# Designing a minibinder for a MarR family regulator

The target is a MarR family transcriptional regulator from Hymenobacteraceae.

Target sequence: MNIPYLDISGILAVQHRVLKDLKKKTGLRQRDWEVLCACQRLSLAKYPFTTAKVDTYLSGAYFLHCLYDSINLLLEKGYIRVVVEGKPFRPESYEMTYEGSSLVKRCSDEMRRLWERQEENLSGKMVDRFW

Starting binder sequence: RDLGLIRLSPKTQRKLHRALSRFKRADTRLKASGGDSDEAVADFDKAWNRVQRVARKIIREALRRQR

Predicted complex (target, then binder):
Amino acid sequence: MNIPYLDISGILAVQHRVLKDLKKKTGLRQRDWEVLCACQRLSLAKYPFTTAKVDTYLSGAYFLHCLYDSINLLLEKGYIRVVVEGKPFRPESYEMTYEGSSLVKRCSDEMRRLWERQEENLSGKMVDRFW
Amino acid sequence: RDLGLIRLSPKTQRKLHRALSRFKRADTRLKASGGDSDEAVADFDKAWNRVQRVARKIIREALRRQR
């Protein structure tokens, strides 16, 4: 595959651009975005999800206190909401809001669109000259 | 621009290769679905985020080694 080496440079450029806009508009950083993506995937099961399920989905990439910080930020911003309040032996559970789901879809579409443009640029340089 | 891809440890090269392979498969699957599968979109996002996480770790390590 002739793209993998340029794919890394292109992936980083696209991610940087999208996450920069995301942080400017919403205050969310990369970890917060990853947590929100996890929340979106878990919401496909149509059941409330817990921080523990987010941790499992992310394969333990972040310490739990970092996940709690991101969860609290997403709650504050209205991208997820509490559905079941926590008790000593029942963890607090959440669901995606429409705003949270819309944000994920918009950012994912933007990343995909920019990535497709990068692939076109690598294979057909004439397209770039008309922008 | 060489963002730390030239001289990677074998372990780091394997991590990056696995992440890129997952990303390529997720991208192919998403394109095959026409973008209509919520699961395919989620898999693409996960694979994308994993590549970014590995790449950022490589860059941070490279910057830490600079004086």

All structures and binding outcomes described here are computed predictions, not measurements.

## Trial 1: D45→P

What happens when proline replaces an aspartate in the binder's second helix?

Result: The substitution is predicted to be tolerated. Binder D45 hydrogen-bonds to target S108, whereas proline rests against target C37. Binder K31 also switches its salt bridge from target E119 to E116. New packing may offset the lost hydrogen bond. The starting design remains the incumbent, the best design so far.

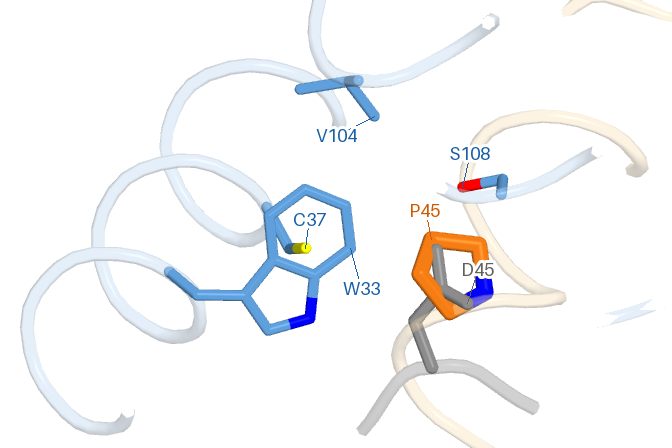
Binder D45→P near target W33, C37, V104 and S108, with the old side chain gray, the new one orange and target residues blue. Throughout, dashed lines are the polar contacts of just the one model drawn; the text follows the consensus of the predictions, so the two can differ.

## Trial 2: K24→Y/V51→Q

How does the binder fare with tyrosine in its first helix and glutamine in its second?

Result: The pair is predicted to diminish binding and is dropped. In the incumbent, binder K24 has no stable partner and V51 touches target I11. The variant cannot be placed reliably. Polar glutamine may suit that hydrophobic spot poorly, but either substitution could be responsible.

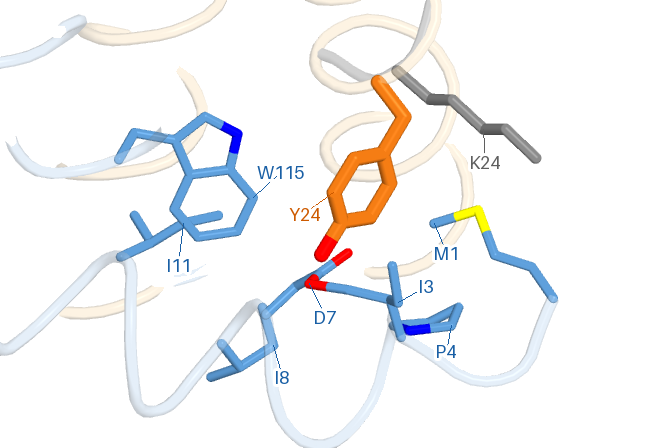
Binder K24→Y, overlaid on the earlier pose, near target I3, P4, I8, I11 and W115.

## Trial 3: N49→Q

What follows from lengthening an amide side chain in the second helix?

Result: The change is predicted to be damaging, so N49 stays. This binder asparagine hydrogen-bonds to target W33 and lies against target E34, while the variant has no dependable pose. Since glutamine offers the same amide, the site probably needs the shorter reach.

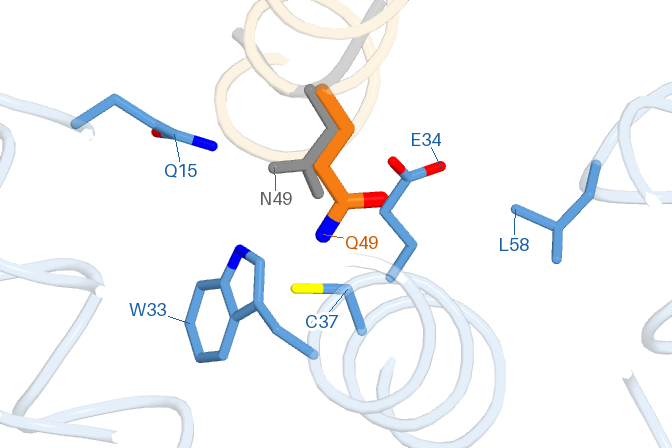
Binder N49→Q, overlaid on the earlier pose, near target Q15, W33, E34 and C37.

## Trial 4: W48→I/V51→W

What if tryptophan moves one turn along the second helix, leaving isoleucine behind?

Result: Together the substitutions are predicted to be tolerated, and the incumbent stands. Binder W48 contacts target I11, V14, Q15, M111 and W115 and hydrogen-bonds to Q15. Isoleucine keeps only the packing against Q15 and M111. Binder W51 reaches target I8 as well as I11, so one position may gain what the other loses.

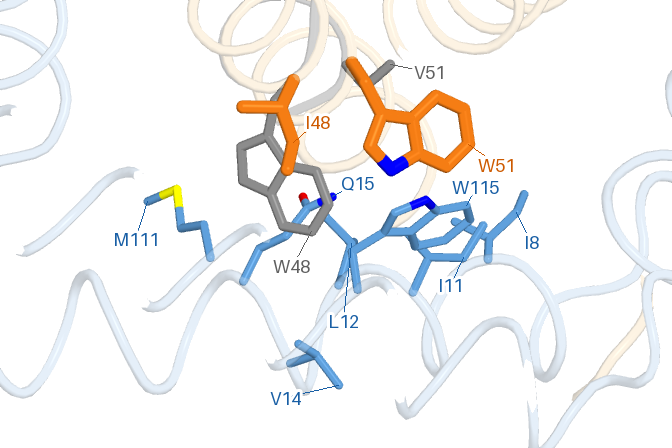
Binder W48→I/V51→W among target I8, I11, V14, Q15, M111 and W115.

## Trial 5: L30→Y

How does tyrosine compare with leucine at this first-helix position?

Result: Tyrosine is predicted to boost binding greatly, and the variant becomes the incumbent. Like leucine, it lies against target R112, but it also hydrogen-bonds to that residue. The binder repositions, gaining hydrogen bonds from its W48 to the backbone of target I11 and from its N49 to target Q15. The benefit may come from both the local bond and the new seating.

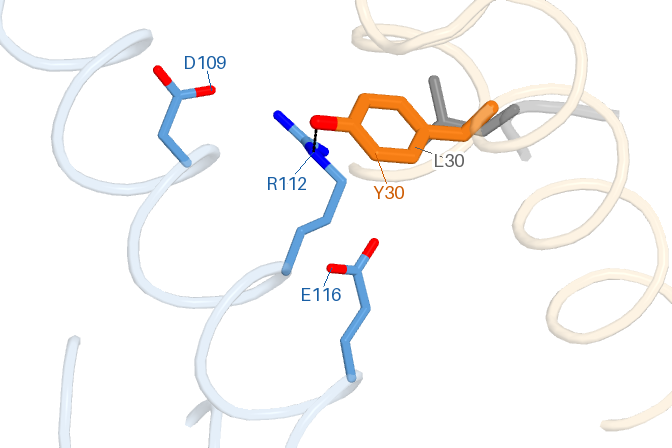
Binder L30→Y beside target D109, R112 and E116.

## Trial 6: R7→V/A42→I

What do branched hydrophobic residues do in the binder's strand and second helix?

Result: Predicted binding is essentially unchanged, and neither is kept. Binder position 7 has no lasting target contact with either side chain. Binder A42 touches target R41, and isoleucine extends to Q40 and L44 too. Meanwhile binder D38 loses target L44 and binder D45 loses target C37, perhaps cancelling the gain.

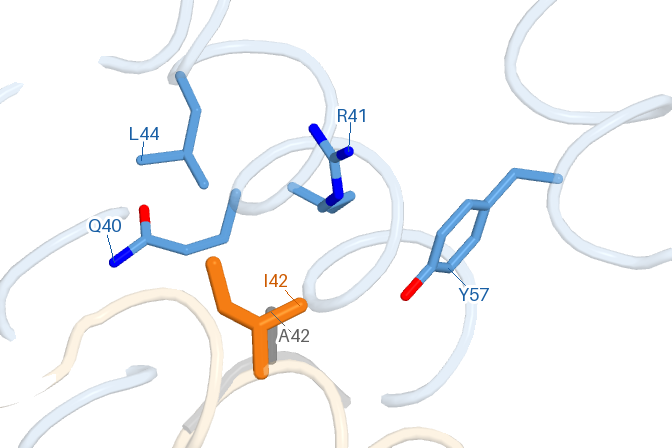
Binder A42→I beside target Q40, R41, L44 and Y57.

## Trial 7: K31→Y

What is the effect of exchanging this first-helix lysine for tyrosine?

Result: The exchange is predicted to be severely damaging and is discarded. Binder K31 forms a salt bridge with target E119, and the variant finds no trustworthy placement. With target E116 also nearby, this acidic patch probably favors a positive charge, which tyrosine lacks.

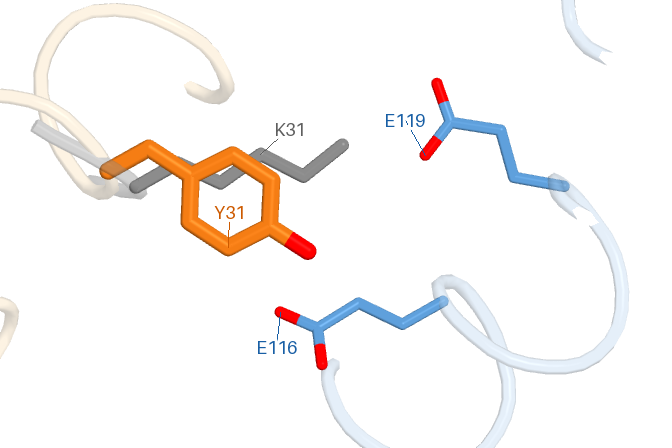
Binder K31→Y, overlaid on the earlier pose, near target E116 and E119.

## Trial 8: E39→D

Does shortening an acidic side chain early in the second helix matter?

Result: Aspartate is predicted to be tolerated, leaving the incumbent in place. Either binder residue only grazes target R41 and L44, so a substitution that preserves charge probably has little to disturb.

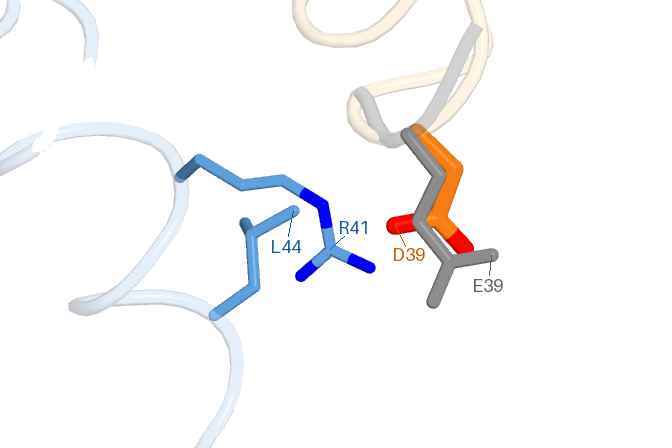
Binder E39→D beside target R41 and L44.

## Trial 9: F44→H

How does histidine perform in place of a second-helix phenylalanine?

Result: It is predicted to diminish binding sharply, and the incumbent is retained. Binder F44 sits against target R112, but with histidine the complex cannot be modelled confidently. A smaller, more polar ring may make a poorer surface for the arginine to lie on.

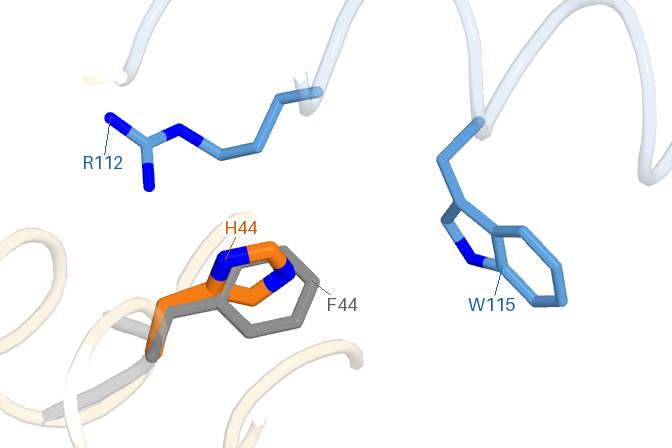
Binder F44→H, overlaid on the earlier pose, near target R112 and W115.

## Trial 10: Y30→M

What happens when flexible methionine replaces the first-helix tyrosine?

Result: Methionine is predicted to be damaging, so binder Y30 stays. Contact with target R112 survives, but the hydrogen bond to it disappears. Although binder W48 gains a hydrogen bond to target Q15, this evidently does not compensate. With both leucine and methionine trailing tyrosine, hydrophobic contact alone seems to be worth less than a ring bearing a hydroxyl.

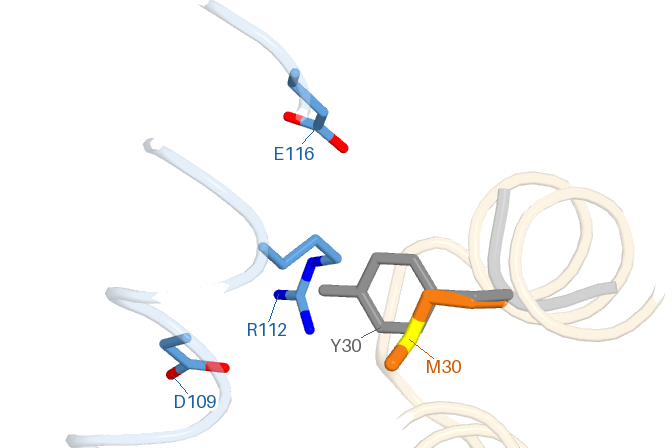
Binder Y30→M beside target D109, R112 and E116.

## Trial 11: R53→W

How does the design respond to tryptophan in place of a second-helix arginine?

Result: The substitution is predicted to be tolerated, though it is not adopted. Binder R53 forms a salt bridge with target E34 and touches target A61, while tryptophan makes no persistent contact. The contacts do not explain why this loss costs so little.

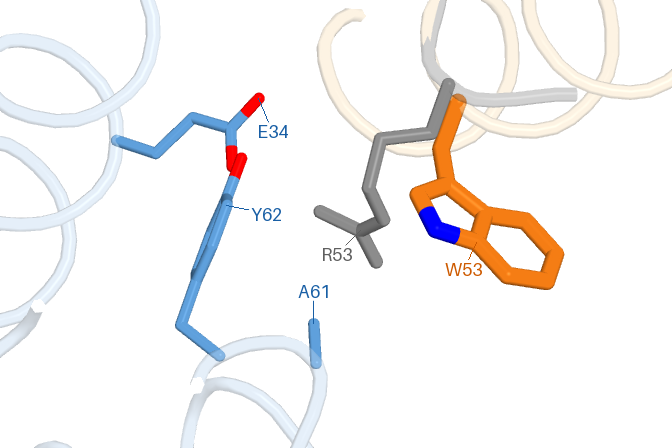
Binder R53→W near target E34, A61 and Y62.

## Trial 12: K31→P

What does proline do at position 31 of the first helix?

Result: A large drop in binding is predicted, and binder K31 is kept. Proline cannot reproduce its salt bridge with target E119, and the variant's pose is uncertain. Proline may also distort the helix, but lost positive charge is the explanation it shares with tyrosine here.

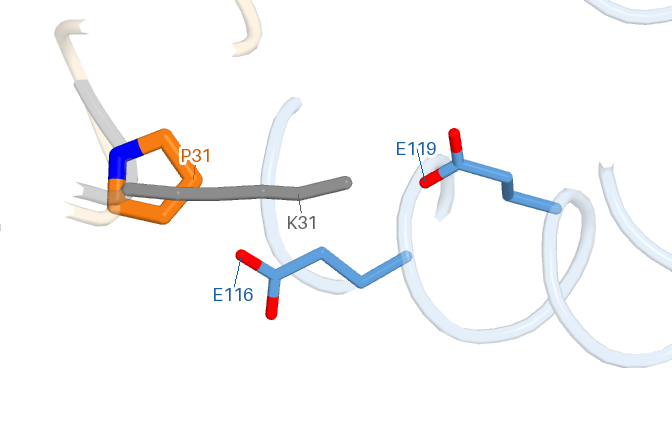
Binder K31→P, overlaid on the earlier pose, near target E116 and E119.

## Trial 13: K24→A/V51→I

What comes of trimming a first-helix lysine while enlarging a second-helix valine?

Result: The combination is predicted to be highly damaging and is set aside. In this incumbent, binder K24 forms a salt bridge with target E119. Alanine instead touches target I3 as the binder moves. Binder V51 only brushes target I11 and L12, while isoleucine settles against I11. The lost salt bridge is a plausible cause, but neither substitution is tested alone.

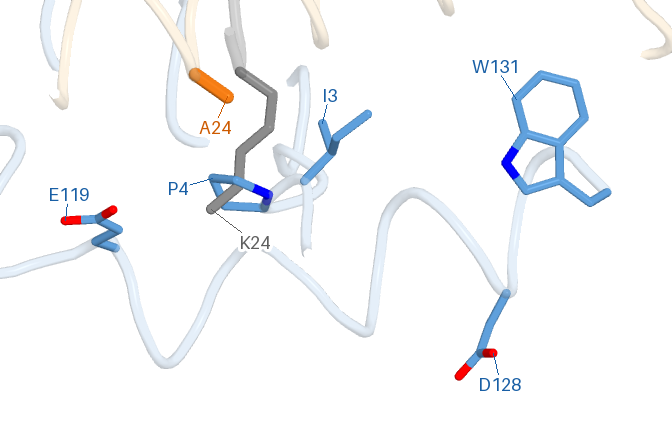
Binder K24→A with target I3, P4, E119, D128 and W131.

## Trial 14: K46→E

How does reversing a charge in the second helix affect the design?

Result: The reversal is predicted to be advantageous, and E46 joins Y30 in the new incumbent. Both lysine and glutamate lie against target Y57, so the new contacts arise elsewhere. Binder D43 forms a salt bridge with target R41, binder R50 hydrogen-bonds to target S59, and binder Q52 meets target Q30. The negative charge may help neighboring side chains align with their partners.

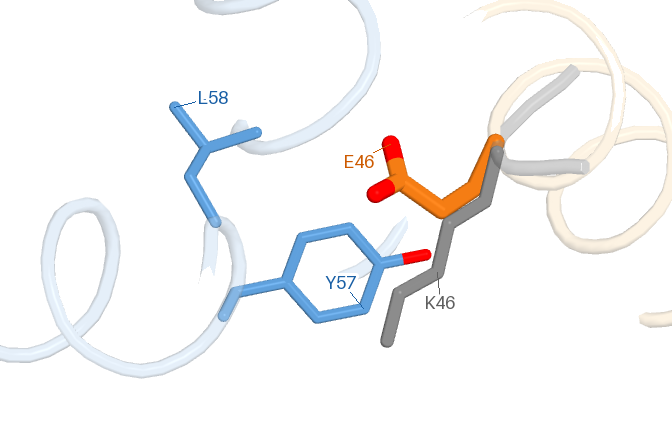
Binder K46→E beside target Y57 and L58.

## Trial 15: D27→T

What if neutral threonine replaces an aspartate in the first helix?

Result: Threonine is predicted to diminish binding and is not carried forward. Binder D27 sits near the like-charged target E119, whereas threonine just skims target W115. The binder shifts, and despite new contacts through its Y30 and K31, it loses the hydrogen bonds from W48 to target I11 and from R50 to target S59. Relieving an apparent repulsion may cost more than it saves when the pose changes.

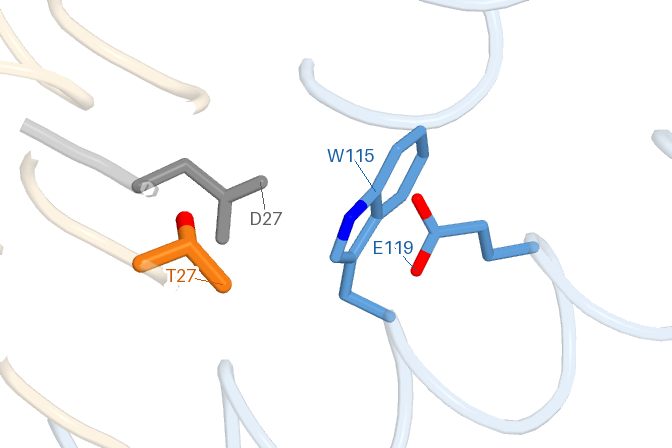
Binder D27→T near target W115 and E119.

## Trial 16: F44→Y/W48→F

What is the outcome of changing two aromatic residues in the second helix together?

Result: The pair is predicted to boost binding, and both enter the incumbent. Binder Y44 keeps phenylalanine's contact with target R112. Binder F48 still meets target V14, M111 and W115, but gives up tryptophan's wider reach and its hydrogen bond to the backbone of target I11.

In the altered pose, binder G4 and I6 make backbone hydrogen bonds with target Y5 and I3, respectively, and binder L5 rests on target P4. Binder L16 and L20 leave target I8, and binder F23 leaves target I11. The new strand pairing may explain the gain, which cannot be assigned to either substitution alone.

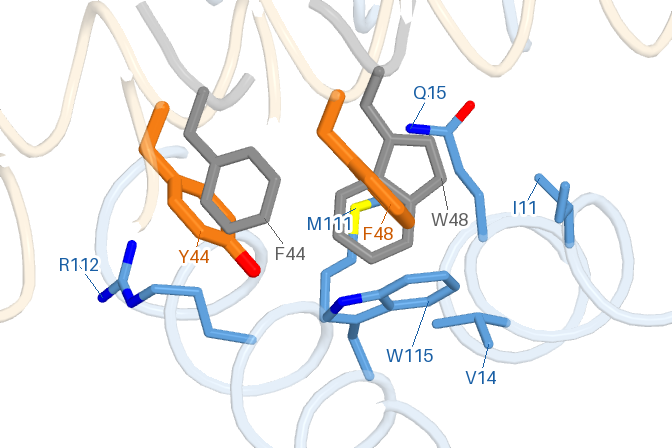
Binder F44→Y/W48→F among target I11, V14, Q15, M111, R112 and W115.

## Trial 17: A55→P

How does proline compare with alanine farther along the second helix?

Result: Proline is predicted to be strongly damaging, so the incumbent holds. Binder A55 touches target L12, while proline has no stable partner. The pose changes and the backbone pairing with target I3 and Y5 is lost, with binder L16 and L20 now meeting target I3 and P4. Proline probably disturbs the helix here enough to reseat the binder.

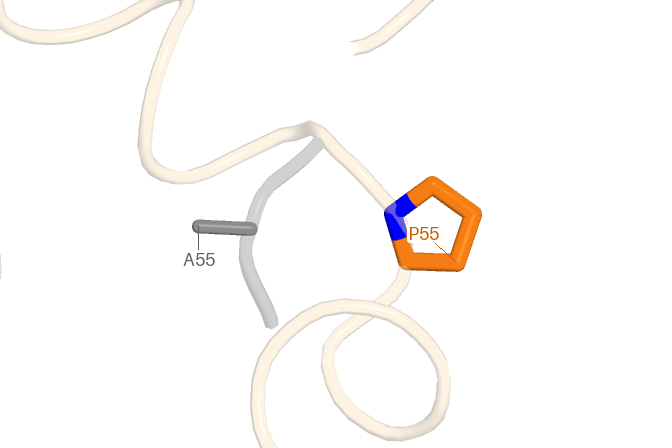
Binder A55→P, with the old binder overlaid on the new pose and no target residue close enough to draw.

## Trial 18: A55→L

What does leucine do at the same position?

Result: Leucine is predicted to be tolerated, and the incumbent is unchanged. It extends alanine's contact with target L12 to I8 and I11, but binder F48, Q52 and I58 lose packing against target M111, I11 and I8, respectively. These changes may balance out. The room for leucine suggests that proline's problem is backbone geometry rather than size.

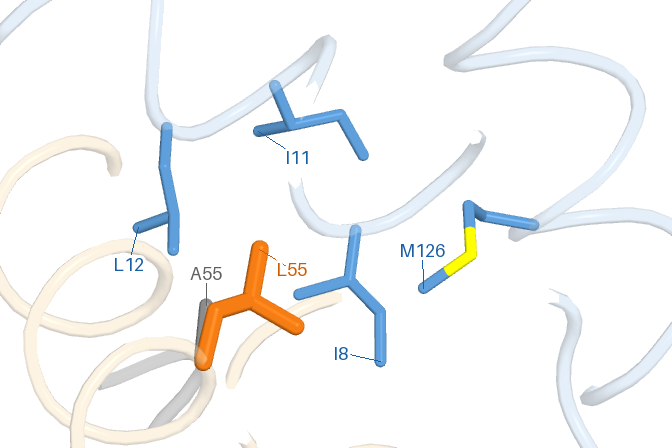
Binder A55→L among target I8, I11, L12 and M126.

## The final design and what the target favors

The best design comes from trial 16 and carries L30→Y/F44→Y/K46→E/W48→F. It is predicted to bind far better than the starting design.

Final binder sequence: RDLGLIRLSPKTQRKLHRALSRFKRADTRYKASGGDSDEAVADYDEAFNRVQRVARKIIREALRRQR

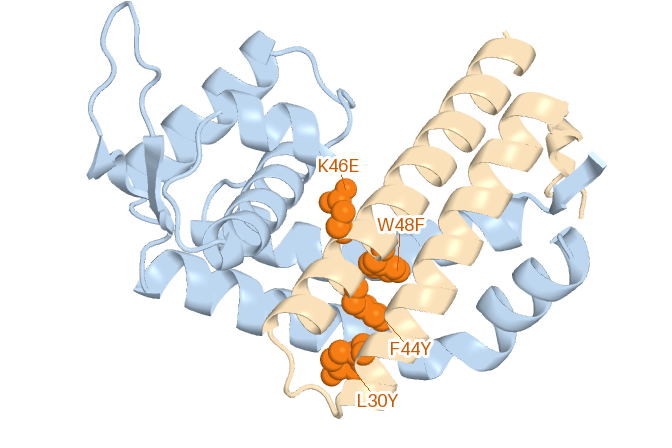
The whole final complex, with the target pale blue, the binder pale orange and side chains that differ from the start as orange spheres.

The predictions favor aromatic residues against target R112: a hydrogen-bonding tyrosine at binder position 30, and phenylalanine or tyrosine at 44. Binder position 48 suits a hydrophobic side chain facing target V14, M111 and W115. Phenylalanine there, combined with Y44, accompanies backbone pairing between the binder's strand and the target's N-terminus.

Among the binder's polar positions, the predictions favor asparagine at 49 for target Q15 and W33, glutamate at 46 beside target Y57, and aspartate at 27. They also support lysine at 31 and, less certainly, at 24, although neither keeps a steady salt bridge to target E119 in the final model.

Binder positions 39, 42 and 53 appear more permissive, and 55 accepts alanine or leucine. The predictions argue against histidine at 44, glutamine at 49, threonine at 27, loss of positive charge at 31, and proline at 31 or 55, even though proline is tolerated at 45.